A nanobody against a Runella ADP ribosyltransferase domain-containing protein

The starting design was a 126-residue nanobody (VHH), modelled with all three CDRs against a patch of strands and an adjoining loop on the target, an ADP ribosyltransferase domain-containing protein from Runella. Every structure and binding outcome here is a prediction, with no measured affinity behind it. Residues are numbered sequentially along each chain, without an antibody numbering scheme.

Target sequence: MTVEEYAIAYLQQEIQLVKDRQEPLLTNFEKAIIYKYSVTGYEDVNEQLRLNQGQNLPLFAQLLNECLSKLPDYEGVVYRGEDLSQKQAEIYIRAFEEDEIITKSQFYSSSRSKETAYMFGKTSIKIYSKTGKKIEHIANFGINDSQNEREVLFRCNTNFEVVDILQDEHGNLLNVVLYEI

Starting nanobody: DVQLVESGGGLVQAGGSLRLSCAASGFTFRKAVMYWGRQAPGKGREWVSGIVLIFGTTAYASSVKGRFTISRDNAKNTLYLQMNNLKPEDTALYYCVKLRHFDDDLNPDNIKNAYWGQGTQVTVSS

Folding the sequences together gives this model.
């Protein structure tokens, strides 16, 4: 199923919502896919990707990857705030200590706005992007009309090195620095 | 246990060149931020140059810019300082410095939170 076929079949409302959102590299069908992800699509697709470790991509994930791949790469610093489980934190700590690569199986969201991003969790994650995709001009970020999130989205299965960590006296991760590879 | 071992210092005439080396161990070298510092006789410590090893981004003190070049060999865990057109004012004990935490802006003030080597003496005769 192509992006066009999917958007016509399932995303008629989204096509209308994105027609005035300017992105000359994408069709309205392709913009509708990205818009759908930003509103409600992220919950299901990212859960499926985490459960199967990025294997056997769901149709929506395949289509989203195709759309994002047409956008230029953002090479720069982005930020993410996240509440980590103990197991998630241990993965970062081990990767830093053992020089292990971390793969984000899901689409991984970030922001060029440090203050906005860090409001989403107790751990502050700074990311040096190589291939992240700016989607703020297409996405519907669930913020009021006064502010944009400046969102940068990584495609599924993006790899990172952990180049620094900071822990408090209780061992909780306060800061993580990631470098995309 | 971070270890930083400098070598390559010596006596050289003004206008000459030296290459300093710093053998590093006890941390993941390519993920570090590293500096060269120096201390001239009777003076305080001075920041000379810095490098963000994973990116290769460099910075230099104005007194050495254009004459000194910081570099590294990740396979050998070794930091270098190529010093050309040396002047008597460059006479100092030169230190390899590793920052405790990653900071990509190469701020000279970060030298306060760092590991220092024992130093290697550079003496430039007039």
């Amino acid at each position: 199923m192509t992006v066009e076929e999917y958007a016509i079949a399932y995303l008629q409302q989204e096509i209308q919502l994105v027609k005035d959102r300017q992105e000359p590299l994408l069709t309205n069908f392709e913009k509708a896919i990205i818009y759908k992800y930003s509103v409600t699509g992220y919950e299901d697709v990212n859960e499926q990707l985490r459960l199967n470790q990025g294997q056997n991509l769901p149709l929506f994930a395949q289509l989203l990857n195709e759309c994002l791949s047409k956008l230029p790469d953002y090479e720069g610093v982005v930020y993410r705030g996240e509440d980590l489980s103990q197991k998630q934190a241990e993965i970062y700590i081990r990767a830093f200590e053992e020089d292990e690569i971390i793969t984000k199986s899901q689409f991984y969201s970030s922001s060029r706005s440090k203050e906005t991003a860090y409001m989403f969790g107790k751990t502050s994650i700074k990311i040096y992007s190589k291939t992240g995709k700016k989607i703020e001009h297409i996405a519907n970020f669930g913020i009021n009309d006064s502010q944009n999130e400046r969102e940068v989205l990584f495609r599924c299965n993006t790899n990172f090195e952990v180049v620094d960590i900071l822990q408090d006296e209780h061992g909780n991760l306060l800061n993580v620095v990631l470098y995309e590879i | 246990d971070v270890q930083l071992v400098e070598s390559g210092g010596g006596l050289v005439q003004a206008g000459g060149s030296l290459r300093l080396s710093c053998a590093a161990s006890g941390f993941t070298f390519r993920k570090a931020v590293m500096y060269w510092g120096r201390q001239a006789p009777g003076k305080g410590r001075e920041w000379v140059s810095g490098i963000v090893l994973i990116f290769g981004t460099t910075a230099y003190a104005s007194s050495v810019k254009g004459r000194f070049t910081i570099s590294r060999d990740n396979a050998k865990n070794t930091l270098y300082l190529q010093m050309n057109n040396l002047k008597p004012e460059d006479t100092a004990l030169y230190y390899c410095v590793k920052l405790r935490h990653f900071d990509d802006d190469l701020n000279p003030d970060n030298i306060k939170n760092a590991y220092w080597g024992q130093g290697t003496q550079v003496t430039v005769s007039s």

In CDR1, Arg30 formed salt bridges with the target's Asp99 and Glu161. Its neighbour Lys31 also paired with Asp99, hydrogen-bonded to the backbone of target Val162 and lay against Val163. In CDR2, Ile54 rested on the target's Tyr179, and Phe55 on both Tyr128 and Tyr179. From CDR3, Phe102 packed among target Tyr128, Val163, Asp164 and Val177, with its backbone hydrogen-bonded to Asp164. The nanobody's Asp104 formed a salt bridge with target Lys126 and both hydrogen-bonded to and leaned on Tyr128.

Each round tested a swap in the nanobody against the reference, meaning the best design up to that point.

1. F102V, in CDR3, came out behind in the prediction. The phenylalanine had covered the target's Tyr128, Val163, Asp164 and Val177, whereas the valine variant could not be placed reliably, leaving no new contacts to compare. Valine is hydrophobic too, but was probably too short to span that surface.

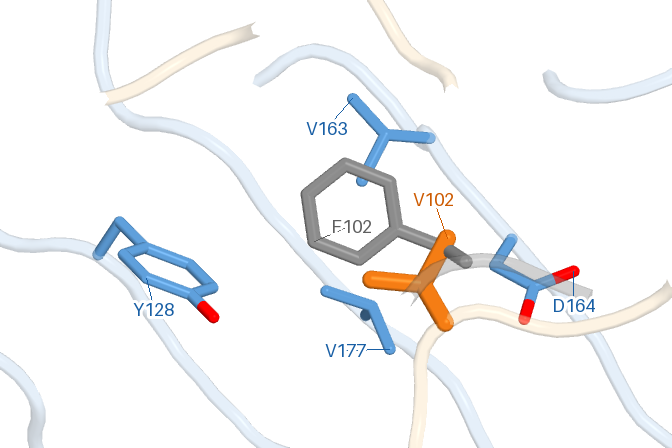
F102V beside target Tyr128, Val163, Asp164 and Val177, with the old side chain in gray, the new one in orange and target residues in blue. Each close-up shows one of several predicted models, with close polar atoms joined by dashes; a bond that most other predictions lack is treated as absent in the text.

2. F102Y was predicted to bind far worse. This swap kept the ring and added only a hydroxyl, yet the packing around target Val163 and Val177 gave way to an uncertain pose. A largely nonpolar site may have had neither room nor a hydrogen-bonding partner for the extra group.

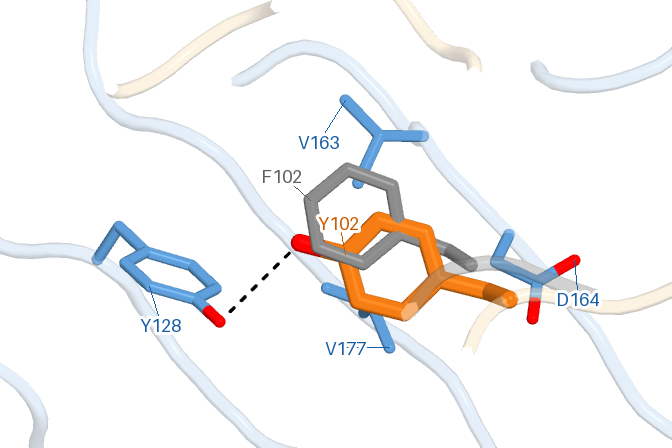
F102Y with the target's Tyr128, Val163, Asp164 and Val177.

3. With I54A, in CDR2, computed binding went down sharply. Isoleucine had lain against the target's Tyr179, and with alanine the model found no dependable arrangement. A lone methyl group presumably left too little hydrocarbon to meet the tyrosine ring.

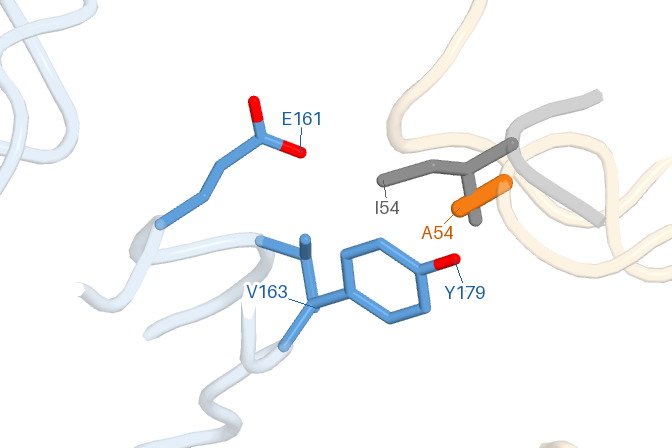
I54A near target Glu161, Val163 and Tyr179.

4. The predicted effect of R30A, in CDR1, was strongly negative. Arginine had bridged the target's Asp99 and Glu161, while the alanine variant had no trustworthy pose. Removing a long, positive side chain from beside these carboxylates likely cost the loop an electrostatic anchor.

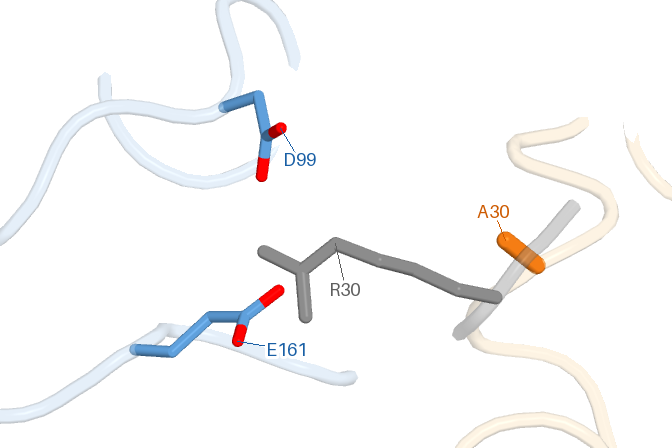
R30A alongside target Asp99 and Glu161.

5. R30K left computed binding about where it was. Lysine kept the salt bridge to target Asp99 but lost the one to Glu161. Elsewhere, the nanobody's Phe55 came off target Tyr128, and its Asp104 no longer paired with Lys126. Set against the alanine result, this suggested that a positive charge reaching Asp99 mattered more than arginine's particular shape. The starting design remained the reference.

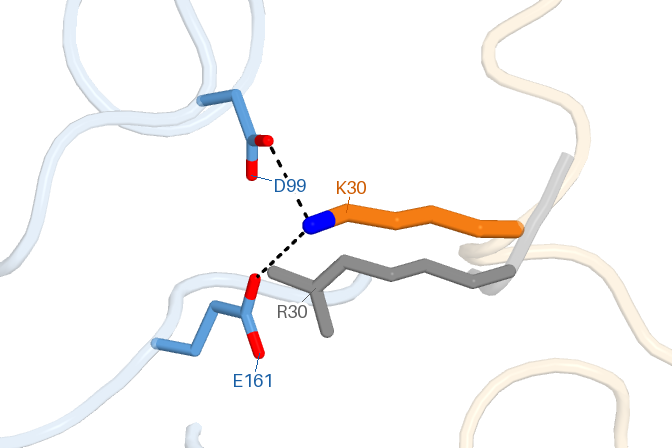
R30K and the target's Asp99 and Glu161.

6. T28F, also in CDR1, came out ahead in the prediction. Threonine had made no lasting contact with the target, whereas phenylalanine packed against Asp99, the loop residue already held by the nanobody's Arg30 and Lys31. The larger side chain seemed to extend the interface over surface that had gone unused. This variant became the reference.

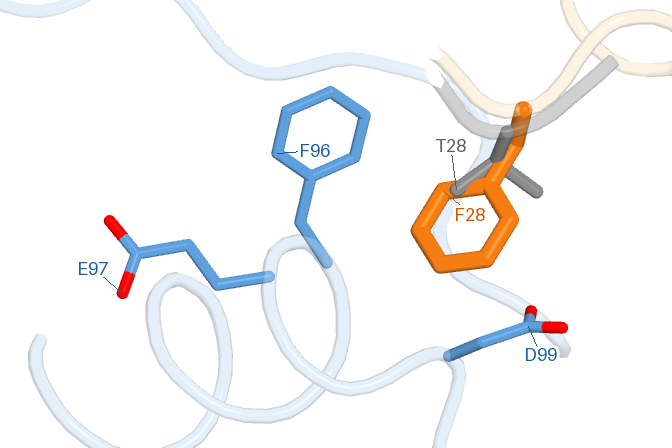
T28F near target Phe96, Glu97 and Asp99.

7. Computed binding went up with R100Y, in CDR3. Neither arginine nor tyrosine touched the target steadily, but the nanobody's adjacent His101 now hydrogen-bonded to and packed against target Asp164. The benefit was probably indirect, perhaps a change in how the loop presented the histidine. Tyr100 joined Phe28 in the reference.

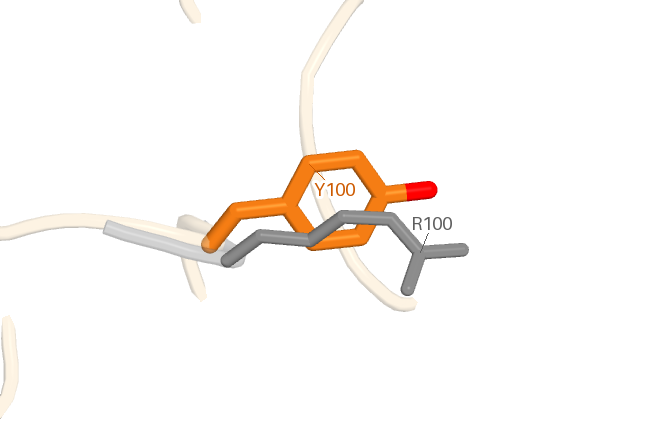
R100Y, with no target residue near enough to be drawn.

8. F55M, in CDR2, was predicted to bind better. Methionine lay against the target's Tyr128 and Tyr179, just as phenylalanine had, so the contacts did not account for the gain. A nonaromatic, more pliable side chain may simply have fitted the tyrosines more comfortably. The reference now carried Phe28, Met55 and Tyr100.

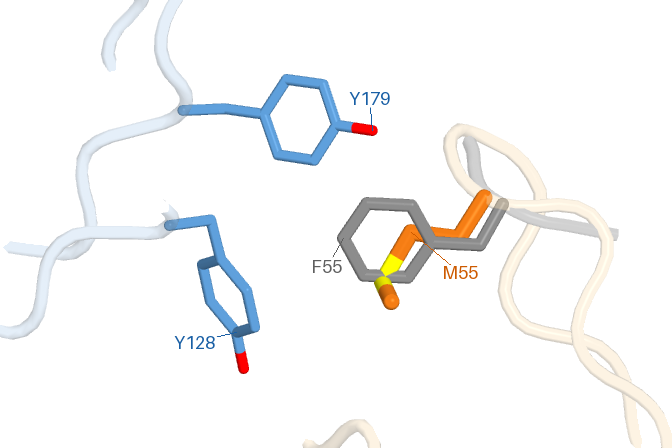
F55M against target Tyr128 and Tyr179.

9. F102Y, tried again on this newer reference, came out far behind in the prediction. This time there was a pose to inspect, and tyrosine retained the packing on target Tyr128, Val163, Asp164 and Val177, along with the backbone hydrogen bond to Asp164. The contacts therefore offered no explanation. A penalty for burying the hydroxyl would fit both this result and round 2.

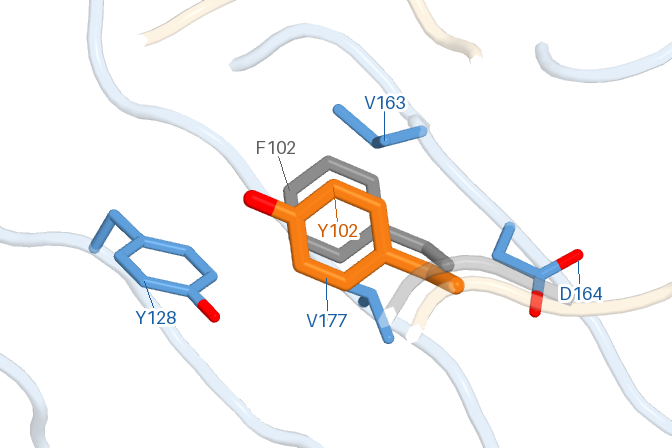
F102Y among target Tyr128, Val163, Asp164 and Val177.

10. For I54V, the predicted effect was large and negative. Valine still met the target's Tyr179, as isoleucine had, so no lost partner explained the drop. Together with the alanine result, it hinted that this position needed isoleucine's full bulk, with even one carbon fewer loosening the fit.

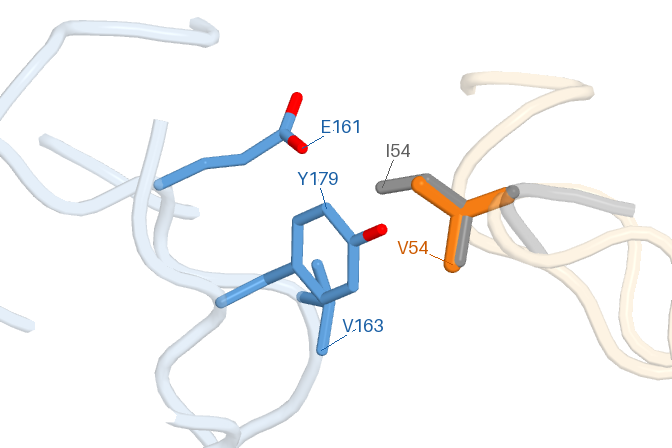
I54V with the target's Glu161, Val163 and Tyr179.

11. D104N, in CDR3, sent computed binding steeply down. Asparagine still leaned on target Tyr128 but lost the hydrogen bond to it and the salt bridge to Lys126. The nanobody's Met55 also left Tyr128, and its Phe102 left Val177. Since the amide is nearly the same size as the carboxylate, charge and hydrogen bonding were the likely issue. The Lys126 bridge had vanished in round 5 with little net effect, so its loss was probably only part of the cause.

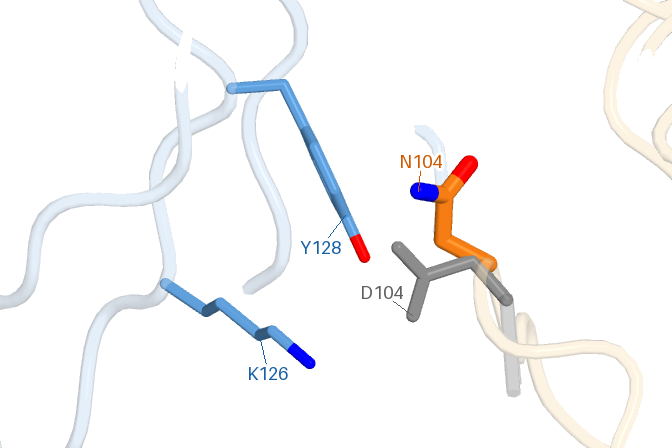
D104N beside target Lys126 and Tyr128.

12. F102P was predicted to bind much worse. In place of phenylalanine's broad packing and its backbone hydrogen bond to target Asp164, there was no well-defined pose. Proline lacks both the aromatic ring and a backbone NH, and it restricts loop geometry. Any of these could have contributed.

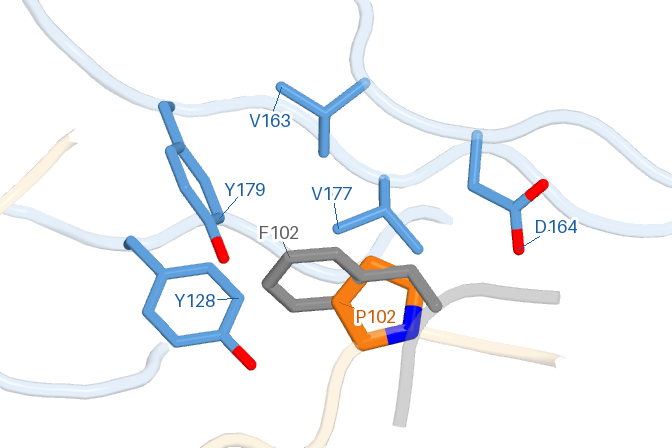
F102P near target Tyr128, Val163, Asp164, Val177 and Tyr179.

13. H101Y, in CDR3, finished well behind the reference in the prediction. Histidine had hydrogen-bonded to and packed against the target's Asp164, which tyrosine only grazed. The compact imidazole apparently placed a polar nitrogen where the longer phenol could not put its hydroxyl. This fitted the idea that the gain in round 7 had come through His101.

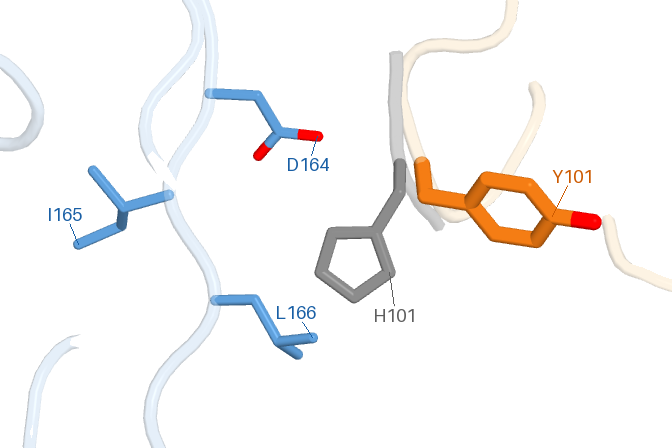
H101Y with target Asp164, Ile165 and Leu166.

14. With F28T, which restored the original CDR1 residue, computed binding went down. In the current reference, Phe28 rested on target Glu98, at the end of a helix, as well as on Asp99. Threonine merely brushed Asp99. The ring evidently still contributed after the changes in the other loops.

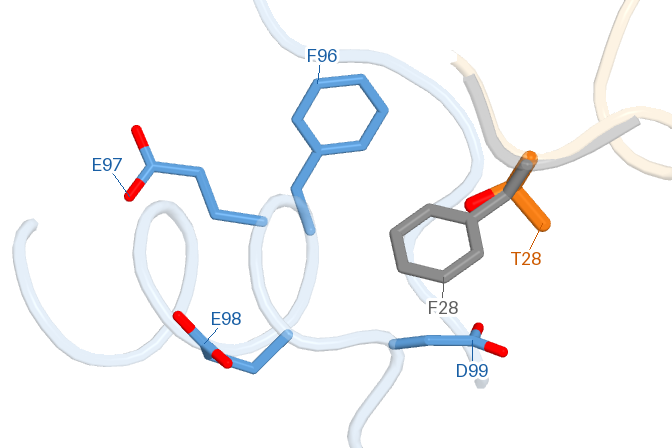
F28T near the target's Phe96, Glu97, Glu98 and Asp99.

15. The predicted effect of F28M was heavily negative. Methionine kept the contact with target Asp99 but gave up Glu98, suggesting that a flexible hydrophobic chain could not stand in for a broad, flat ring. The contacts did not explain why it fared worse than threonine, which had touched even less.

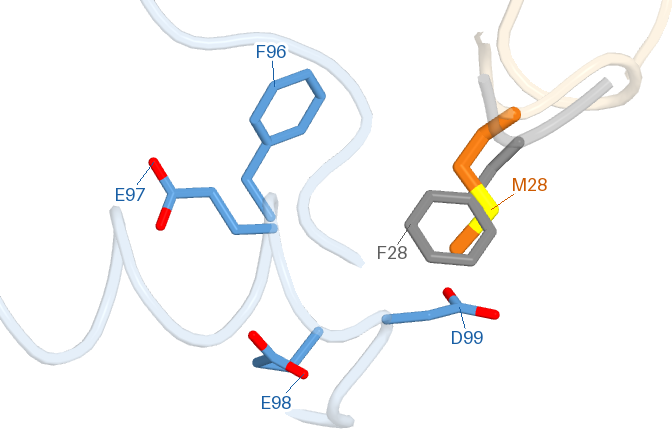
F28M alongside target Phe96, Glu97, Glu98 and Asp99.

16. F28K was predicted to bind worse. Lysine left target Glu98 and Asp99 for Glu97, packing against it and hydrogen-bonding to its backbone, while the nanobody's Lys31 gained similar contacts with target Phe96. Meanwhile Arg30 lost its salt bridge to Asp99, His101 its packing on Asp164, and Asp104 its bridge to Lys126. A positive charge might seem suited to this acidic stretch, but it formed no salt bridge and appeared to shift the nanobody at the expense of existing contacts.

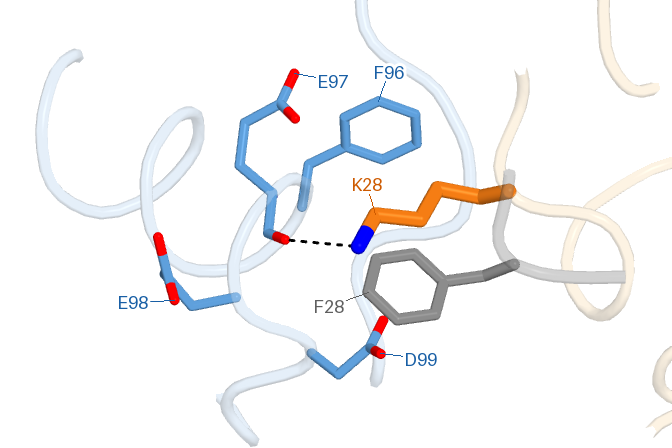
F28K with target Phe96, Glu97, Glu98 and Asp99.

17. M55L, in CDR2, came out roughly level in the prediction. Leucine stayed against the target's Tyr128 but lost methionine's contact with Tyr179. That contact thus seemed dispensable at this position, where either medium-sized aliphatic side chain served. The reference kept Met55.

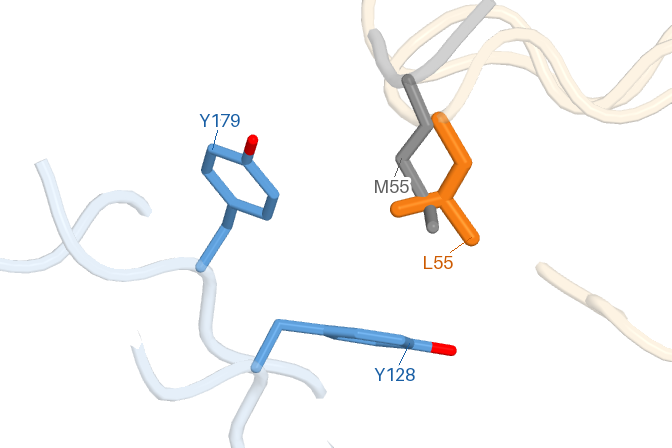
M55L beside target Tyr128 and Tyr179.

The best design overall was the one reached in round 8, carrying T28F, F55M and R100Y. It was predicted to bind far better than the start, although confidence in its modelled interface was only moderate.

Final nanobody: DVQLVESGGGLVQAGGSLRLSCAASGFFFRKAVMYWGRQAPGKGREWVSGIVLIMGTTAYASSVKGRFTISRDNAKNTLYLQMNNLKPEDTALYYCVKLYHFDDDLNPDNIKNAYWGQGTQVTVSS

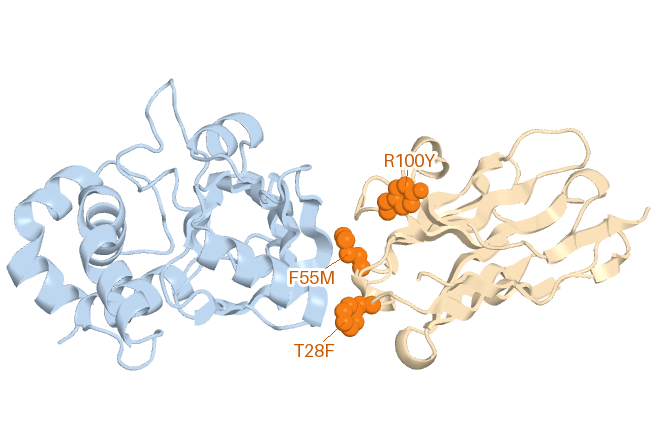
The whole final complex, with the target in pale blue, the nanobody in pale orange and the side chains that differ from the start as orange spheres.

Against this target, the predictions favored close nonpolar packing on the strands, flanked by matched charges. On the nanobody, that meant phenylalanine at 102 over the target's Tyr128, Val163 and Val177, isoleucine at 54 against Tyr179, and methionine or leucine at 55 against Tyr128. Around the target's acidic Asp99, they favored a phenylalanine ring at 28 and a positive side chain, arginine or lysine, at 30. Lys31 also paired with Asp99 but was never varied. CDR3 did best with histidine at 101 for target Asp164, aspartate at 104 for Lys126 and Tyr128, and tyrosine at 100 in what seemed a supporting role.

The predictions argued against shrinking position 54, stripping the charge from 30 or 104, putting tyrosine at 101, or replacing the phenylalanines at 28 and 102 with any of the residues tried. Even conservative swaps such as F102Y and I54V were costly in the models despite keeping the same target partners.